Target, an HNH endonuclease from Odoribacteraceae: MKILNTTPNGLLLFCPNCKAYHLEFGNLFFRFSEEEMKEFRKYISAIDGPKYEAINHEMPNRRKIFLRMPINGFHCTLNSTELKELQYLVNKTIKLPDIYNLSVFYKHDTCLN

Starting binder: MRVLSIAEFEAVGRAALREVGRDPDDYVIEVLGNEPVGDEVIGLIRLLPKSDPDNPLHPDALNVEARPDSDDVTVEVFRTGELVREFRLR

This is the structural model for those sequences.
Amino acid sequence: MKILNTTPNGLLLFCPNCKAYHLEFGNLFFRFSEEEMKEFRKYISAIDGPKYEAINHEMPNRRKIFLRMPINGFHCTLNSTELKELQYLVNKTIKLPDIYNLSVFYKHDTCLN
Amino acid sequence: MRVLSIAEFEAVGRAALREVGRDPDDYVIEVLGNEPVGDEVIGLIRLLPKSDPDNPLHPDALNVEARPDSDDVTVEVFRTGELVREFRLR
């Protein structure tokens, strides 16, 4: 098992015995081949949270963002905070805004990348 | 880009149930919202039997995707991931 990324509600790892990626996020679990993981990463990273919030502004639901599942007609719902967490989980290169001095943390070998 | 109103969502949900031979009064029409896909928007509805309304995996539950265009709405009805009906509403 090789851990690729962690978040408060998520875990992305590669399982050598399964030759698959395992993605846990909240109550969801996904098992992806390499190609499926590439496509999922593209899909998740491209989701426009602000556009979802705008077009669903008048909807009573708290979670305005919908993830299309492999089963036709099925979607999981996310709020903006959950979407941002998932986007970072699957694409660790996304940097968080920081109004503090990040250079100090990087110099101390904090593995925040 | 045209999105459905809440009333239109409910009308689509009821129409979808009639198209598959089910009584709309036996279902909870759960409106999820709008999914932007490129320049289009897909309206998302979940139809849950009143006998078990908290079970979205119920075998009689349905999922509806509605694609508005100018004056028409193309509606697809899914049961357990299978397209069981496609129709247009004006």

None of these binders was made or assayed; all structures and binding outcomes were computed.

## Trial 1

The takeaway for N34A/L44V/L57V/F78P was that predicted binding deteriorated sharply relative to the starting design. The variant could not be placed reliably on the target. Originally, binder N34 in strand 1 had hydrogen-bonded to target N56 and touched I55, binder L44 in strand 2 had lain against target F66 and H75, and binder F78 in strand 4 had met target N72 and G73. Loop residue L57 had no stable contact. Shortening two interface side chains and putting proline in a strand could each have contributed.

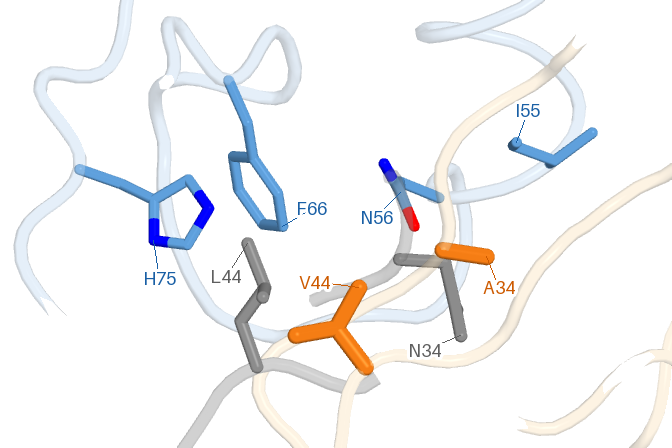
N34A and L44V near target I55, N56, F66 and H75, with old side chains in gray, new ones in orange and target residues in blue. These views use one predicted model apiece and draw its polar contacts as dashes; the description keeps to bonds found in a majority of the models.

## Trial 2

Following E35F/P56A/L57I/F78Y, the complex showed severely impaired predicted binding and no dependable pose. Binder E35, in strand 1, had formed a salt bridge with target R68 and a hydrogen bond with H75, while resting against Y52. Phenylalanine can supply neither polar interaction, a plausible cause, although the changes at binder F78 and at two noncontacting loop positions were not separated from it. The starting design remained the current lead.

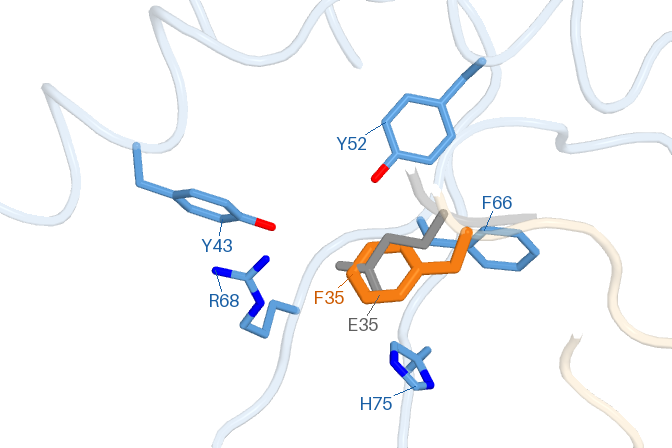
E35F with target Y43, Y52, F66, R68 and H75.

## Trial 3

For V3I/I6K, the predicted binding call was an improvement over the current lead. In the binder's N-terminal loop, I3 reached target I55, a hydrophobic contact the shorter valine had not sustained. In helix 1, K6 gave up the contact of I6 with target M59. Binder F9 also left M59, and binder L32 lost a backbone hydrogen bond to target N61. With several losses against a lone gain, the contacts did not readily explain the result. Both mutations were carried forward.

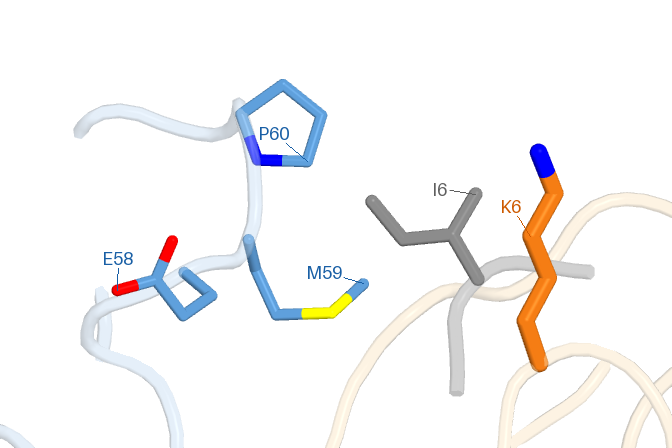
I6K with target E58, M59 and P60.

## Trial 4

The upshot of N34Y/E35L/P36Y/R67W was a large drop in predicted binding. Binder Y34 reached target M59 but lost the side-chain hydrogen bond to N56, while binder Y36 added a backbone hydrogen bond to target Y52. In strand 3, binder W67 replaced a like-charge approach to target R68 with packing. Binder L35 lay against target Y52, F66 and R68, without the glutamate's salt bridge or its bond to H75. Binder V37 and V41 gained contacts as M1, I3 and L32 lost theirs. The new nonpolar contacts apparently could not replace the polar ones.

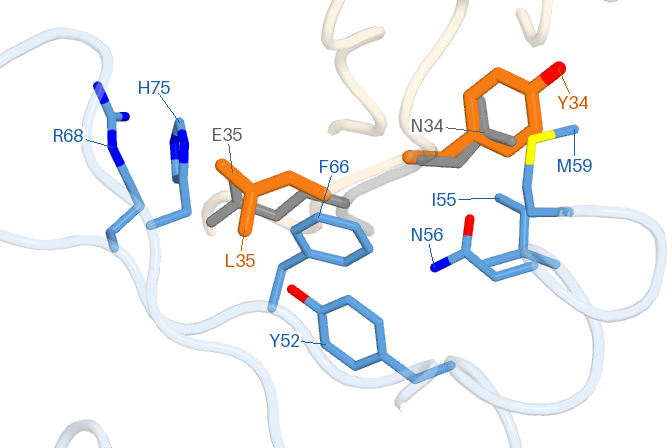
N34Y and E35L with target Y52, I55, N56, M59, F66, R68 and H75.

## Trial 5

After L44Q/F78N, modelled binding was greatly impaired. Binder Q44 still touched target H75 but no longer F66, and binder N78 traded the aromatic ring's packing on target N72 and G73 for a backbone hydrogen bond to N72. Binder E35 lost its bond to target H75, and binder N63 left target G73. Gains elsewhere, including a hydrogen bond from binder R46 to the target G73 backbone, did not compensate. Polar amides probably covered this surface less well than the hydrophobic pair.

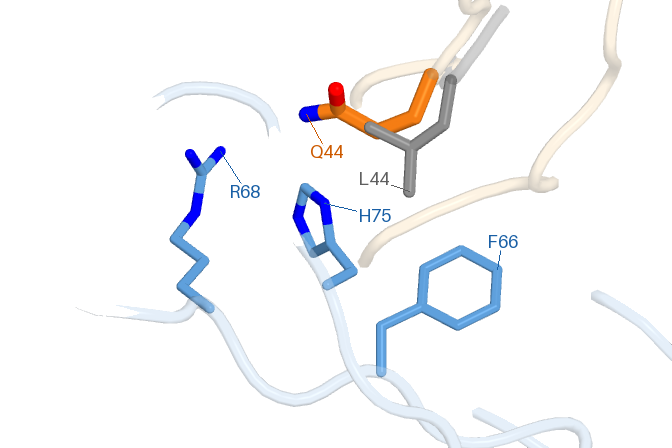
L44Q with target F66, R68 and H75.

## Trial 6

For N34Y/P36R, the call was weaker predicted binding than the current lead. Binder Y34 again exchanged the side-chain hydrogen bond to target N56 for contact with M59. Binder R36 kept the proline's contacts with target K51, Y52 and I55 and added a backbone bond to Y52, but brought positive charge close to K51. Binder M1, I3 and L32 lost contacts. Either repulsion or the missing side-chain bond could have been responsible.

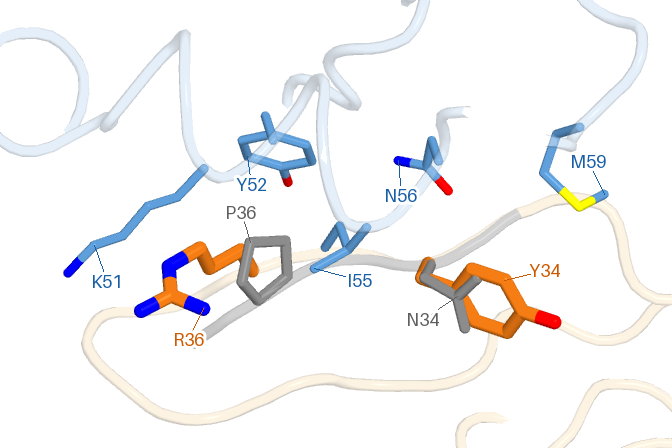
N34Y and P36R with target K51, Y52, I55, N56 and M59.

## Trial 7

The bottom line for M1W/E35H was that computed binding fell steeply. No trustworthy pose emerged. Binder M1, at the chain's start, had touched target K51. Histidine at binder position 35 could still form hydrogen bonds but lacked the negative charge that paired with target R68. That loss offered a likely explanation, though the bulky tryptophan could not be excluded.

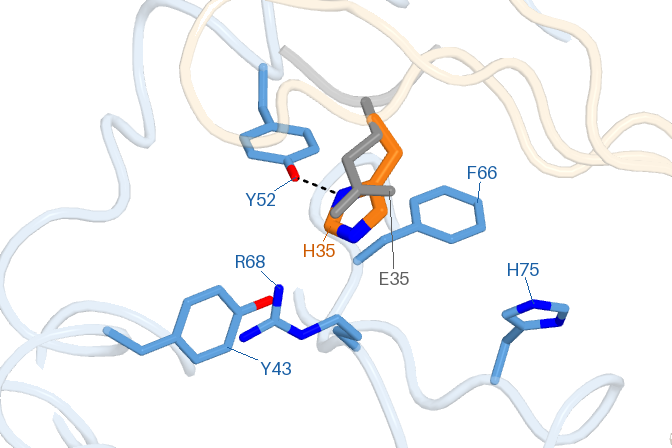
E35H with target Y43, Y52, F66, R68 and H75.

## Trial 8

Following N34R/P36L, the complex showed improved predicted binding. Binder R34 kept the packing on target I55 and the backbone bond to N56. In place of the asparagine's side-chain bond, it hydrogen-bonded to the target I55 backbone and formed a salt bridge with E58. Binder L36 retained target K51, Y52 and I55 and added a backbone bond to Y52, plausibly because leucine has the amide hydrogen that proline lacks.

Y36 and R36 had made that bond in poorer variants, so it was not sufficient alone, but leucine provided it without an aromatic ring or added charge. Elsewhere, binder G81 gained a backbone bond to target N72, while binder I3 and L32 loosened their contacts. This variant became the current lead.

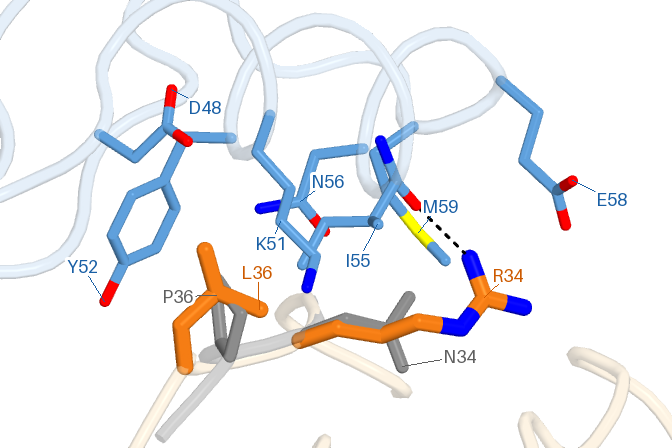
N34R and P36L with target D48, K51, Y52, I55, N56, E58 and M59.

## Trial 9

For R34Q/E35R, predicted binding was judged far weaker than that of the current lead. Binder Q34 kept the hydrogen bonds to target I55 and N56 but lost the E58 salt bridge and the packing on I55. Binder R35 touched target F66 and no longer engaged R68 or H75. Binder E65 also lost its salt bridge to target R68, bonding to N72 instead, and binder G81 released target N72. The collapse of charge pairing was the most likely cause.

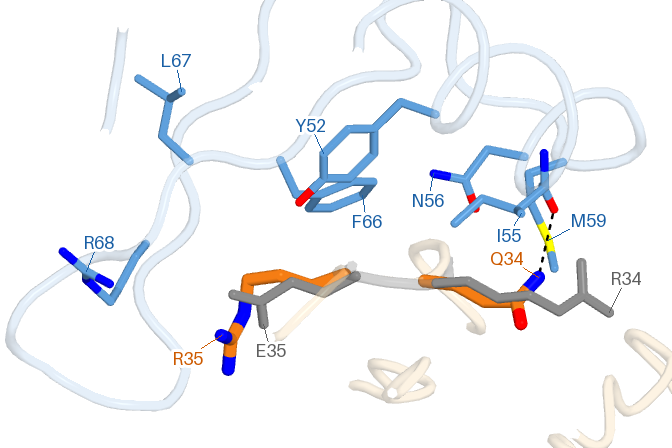
R34Q and E35R with target Y52, I55, N56, M59, F66, L67 and R68.

## Trial 10

The takeaway for I3V/F9H was that predicted binding held about steady. Binder I3 had by then only grazed target I55, and V3 made no lasting contact. Neither phenylalanine nor histidine at binder position 9, in helix 1, consistently reached the target. Both positions appeared peripheral in this design, and the current lead was kept.

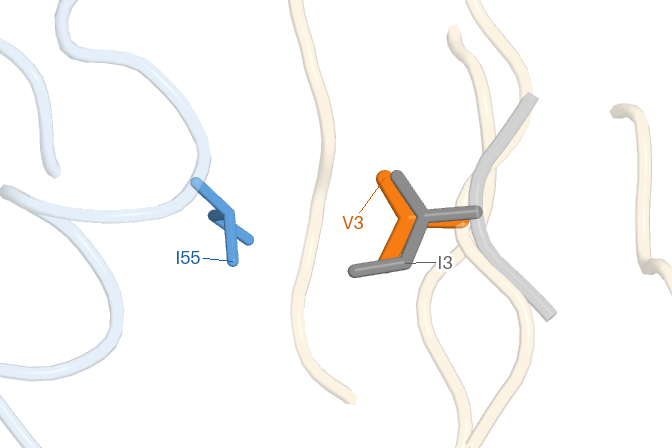
I3V with target I55.

## Trial 11

With L32F/G33T/R34K/E65R, the complex showed much poorer predicted binding. Its pose was too uncertain to assign contacts. Binder L32 and G33, in strand 1, had lightly brushed the target around F66, so larger residues might have crowded it. Lysine preserved the charge at binder position 34, whereas E65R, in strand 3, put a positive residue where an acid had paired with target R68. Crowding and repulsion could not be distinguished.

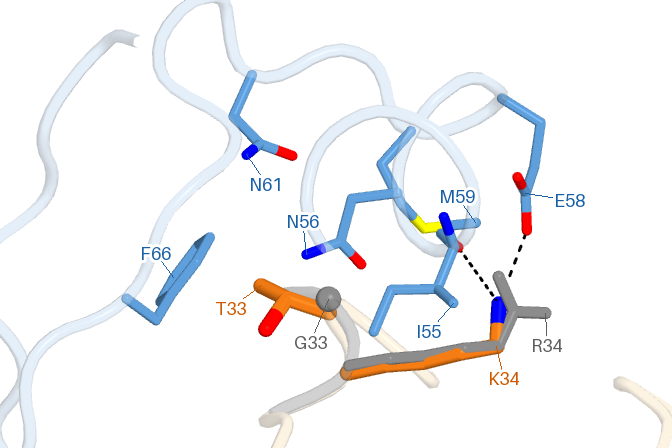
R34K and G33T with target I55, N56, E58, M59, N61 and F66.

## Trial 12

For R34E/E35F, the predicted call was a major weakening relative to the current lead. No reliable binding mode was found. Glutamate at binder position 34 would be expected to repel target E58, the arginine's former partner, and phenylalanine at 35 could not pair with target R68. Both of these neighboring salt bridges were thus forfeited together.

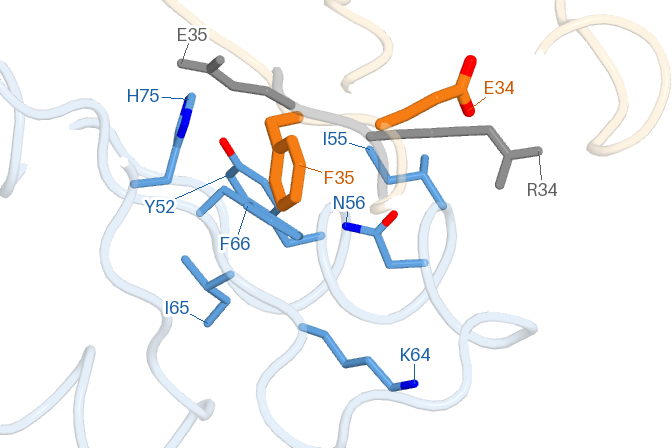
E35F and R34E, laid onto the earlier design's pose, with target Y52, I55, N56, K64, I65, F66 and H75.

## Trial 13

The upshot of R34K/E35D was that predicted binding deteriorated. Binder K34 reproduced the arginine's contacts, including the salt bridge to target E58. Binder D35 kept the bonds to target R68 and H75 and added a hydrogen bond to Y52, but no longer packed against R68. Binder V41 gained contact with target I55. The contacts did not clearly explain the decline; the length and geometry of these side chains may have mattered as well as their charges.

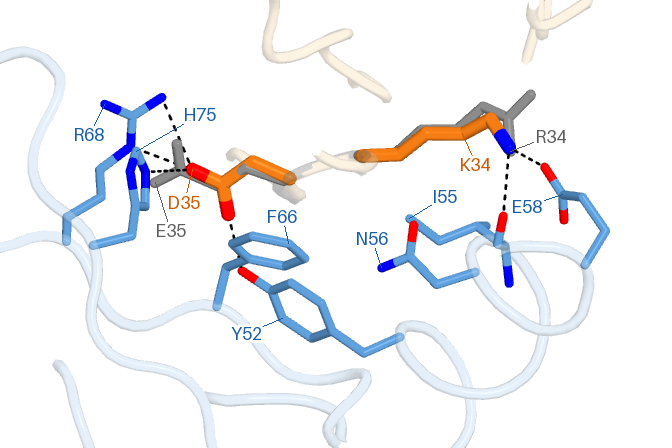
R34K and E35D with target Y52, I55, N56, E58, F66, R68 and H75.

## Trial 14

Following R34T/G81L, modelled binding was heavily impaired. Binder T34 kept the packing on target I55 and the backbone bond to N56, but lost the E58 salt bridge and the bond to the I55 backbone. In a binder loop, L81 touched target I71 in place of the glycine's backbone bond to N72. Binder N63 left target G73, while binder I3 and E35 gained some packing. Each mutation removed polar interactions, so either could have driven the decline.

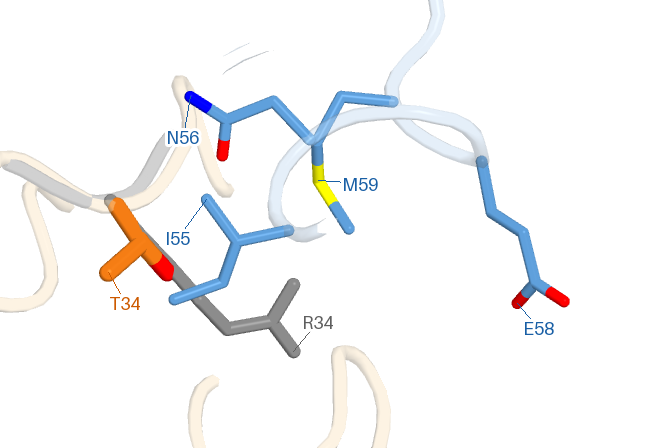
R34T with target I55, N56, E58 and M59.

## Trial 15

For R34E/E35K/L36K/E65D, computed binding was called far weaker than the current lead. The model did not settle on a credible pose. The strand 1 mutations set like charges against each other: binder E34 against target E58, binder K35 against target R68, and binder K36 against target K51. This mismatch seemed a likelier cause than shortening the acid at binder position 65.

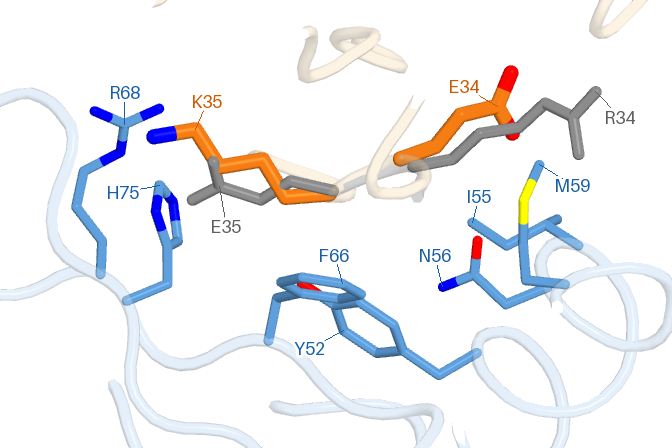
R34E and E35K, laid onto the earlier design's pose, with target Y52, I55, N56, M59, F66, R68 and H75.

## Trial 16

The bottom line for N63Q/F78T was essentially unchanged predicted binding. In strand 3, binder Q63 touched target G73 as the asparagine had. Binder T78 only skimmed target N72, against which the phenylalanine had packed. The ring therefore seemed dispensable in this setting, hinting that L44Q had been the costlier change in trial 5. Neither mutation was adopted here.

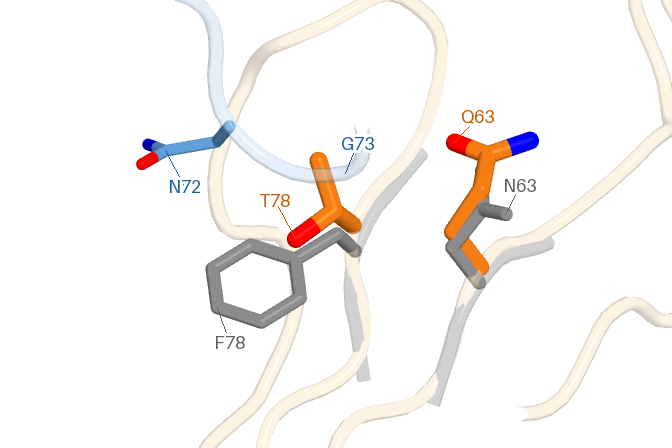
N63Q and F78T with target N72 and G73.

## Trial 17

After K6I/K50A/N63Q/T80R, the complex showed improved predicted binding. Binder K6 had only brushed target E58, whereas the restored isoleucine packed against E58 and M59. Binder Q63 preserved the contact with target G73, and loop positions 50 and 80 had no stable target contact before or after. The added packing was the visible gain, but it was not isolated, and I6K had been part of an improvement in trial 3, so any advantage of isoleucine may have depended on context. All four mutations were retained.

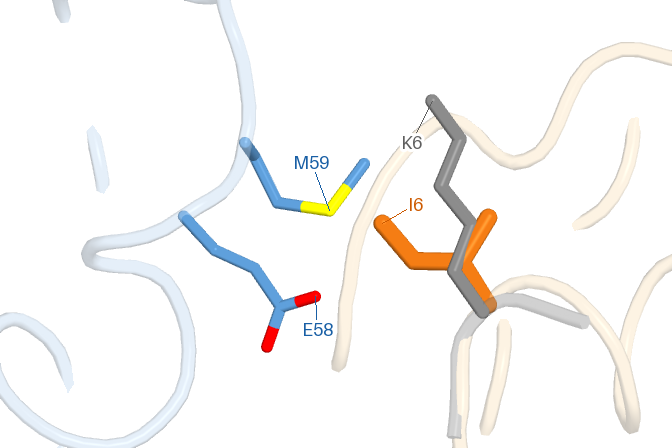
K6I with target E58 and M59.

## Final design and target preferences

The trial 17 variant was the best overall, with a confidently modelled interface and far better predicted binding than the start. Its net changes were V3I/N34R/P36L/K50A/N63Q/T80R.

Final binder: MRILSIAEFEAVGRAALREVGRDPDDYVIEVLGRELVGDEVIGLIRLLPASDPDNPLHPDALQVEARPDSDDVTVEVFRRGELVREFRLR

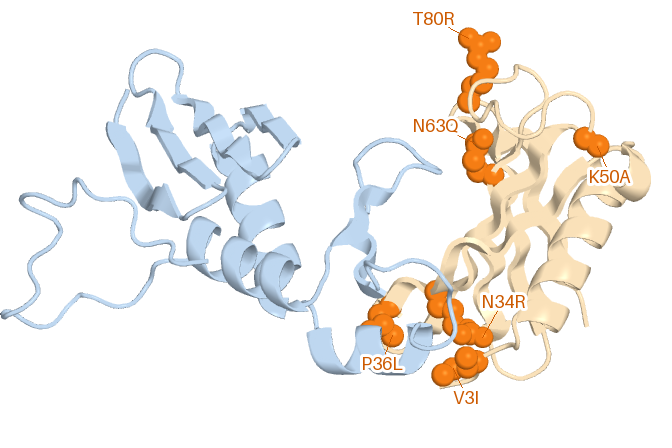
The whole final complex, with the target in pale blue, the binder in pale orange and side chains that differ from the start as orange spheres.

The predictions favored an interface centered on binder positions 34 to 36: arginine at 34 to pair with target E58 and bond to the I55 backbone, glutamate at 35 to engage target R68 and H75, and leucine at 36 to cover target K51, Y52 and I55 while leaving the backbone free to bond. Every variant that replaced E35 fared worse, although each carried other mutations.

Around this core, they favored hydrophobic binder L44 against target F66 and H75, acidic binder E65 near target R68, and binder G81 bonding to target N72. Binder I6 added packing on target M59, while positions 3, 9, 63 and 78 tolerated some change. The predictions argued against positive charge facing target K51 or R68, negative charge facing target E58, and trading the central polar bonds for hydrophobic bulk.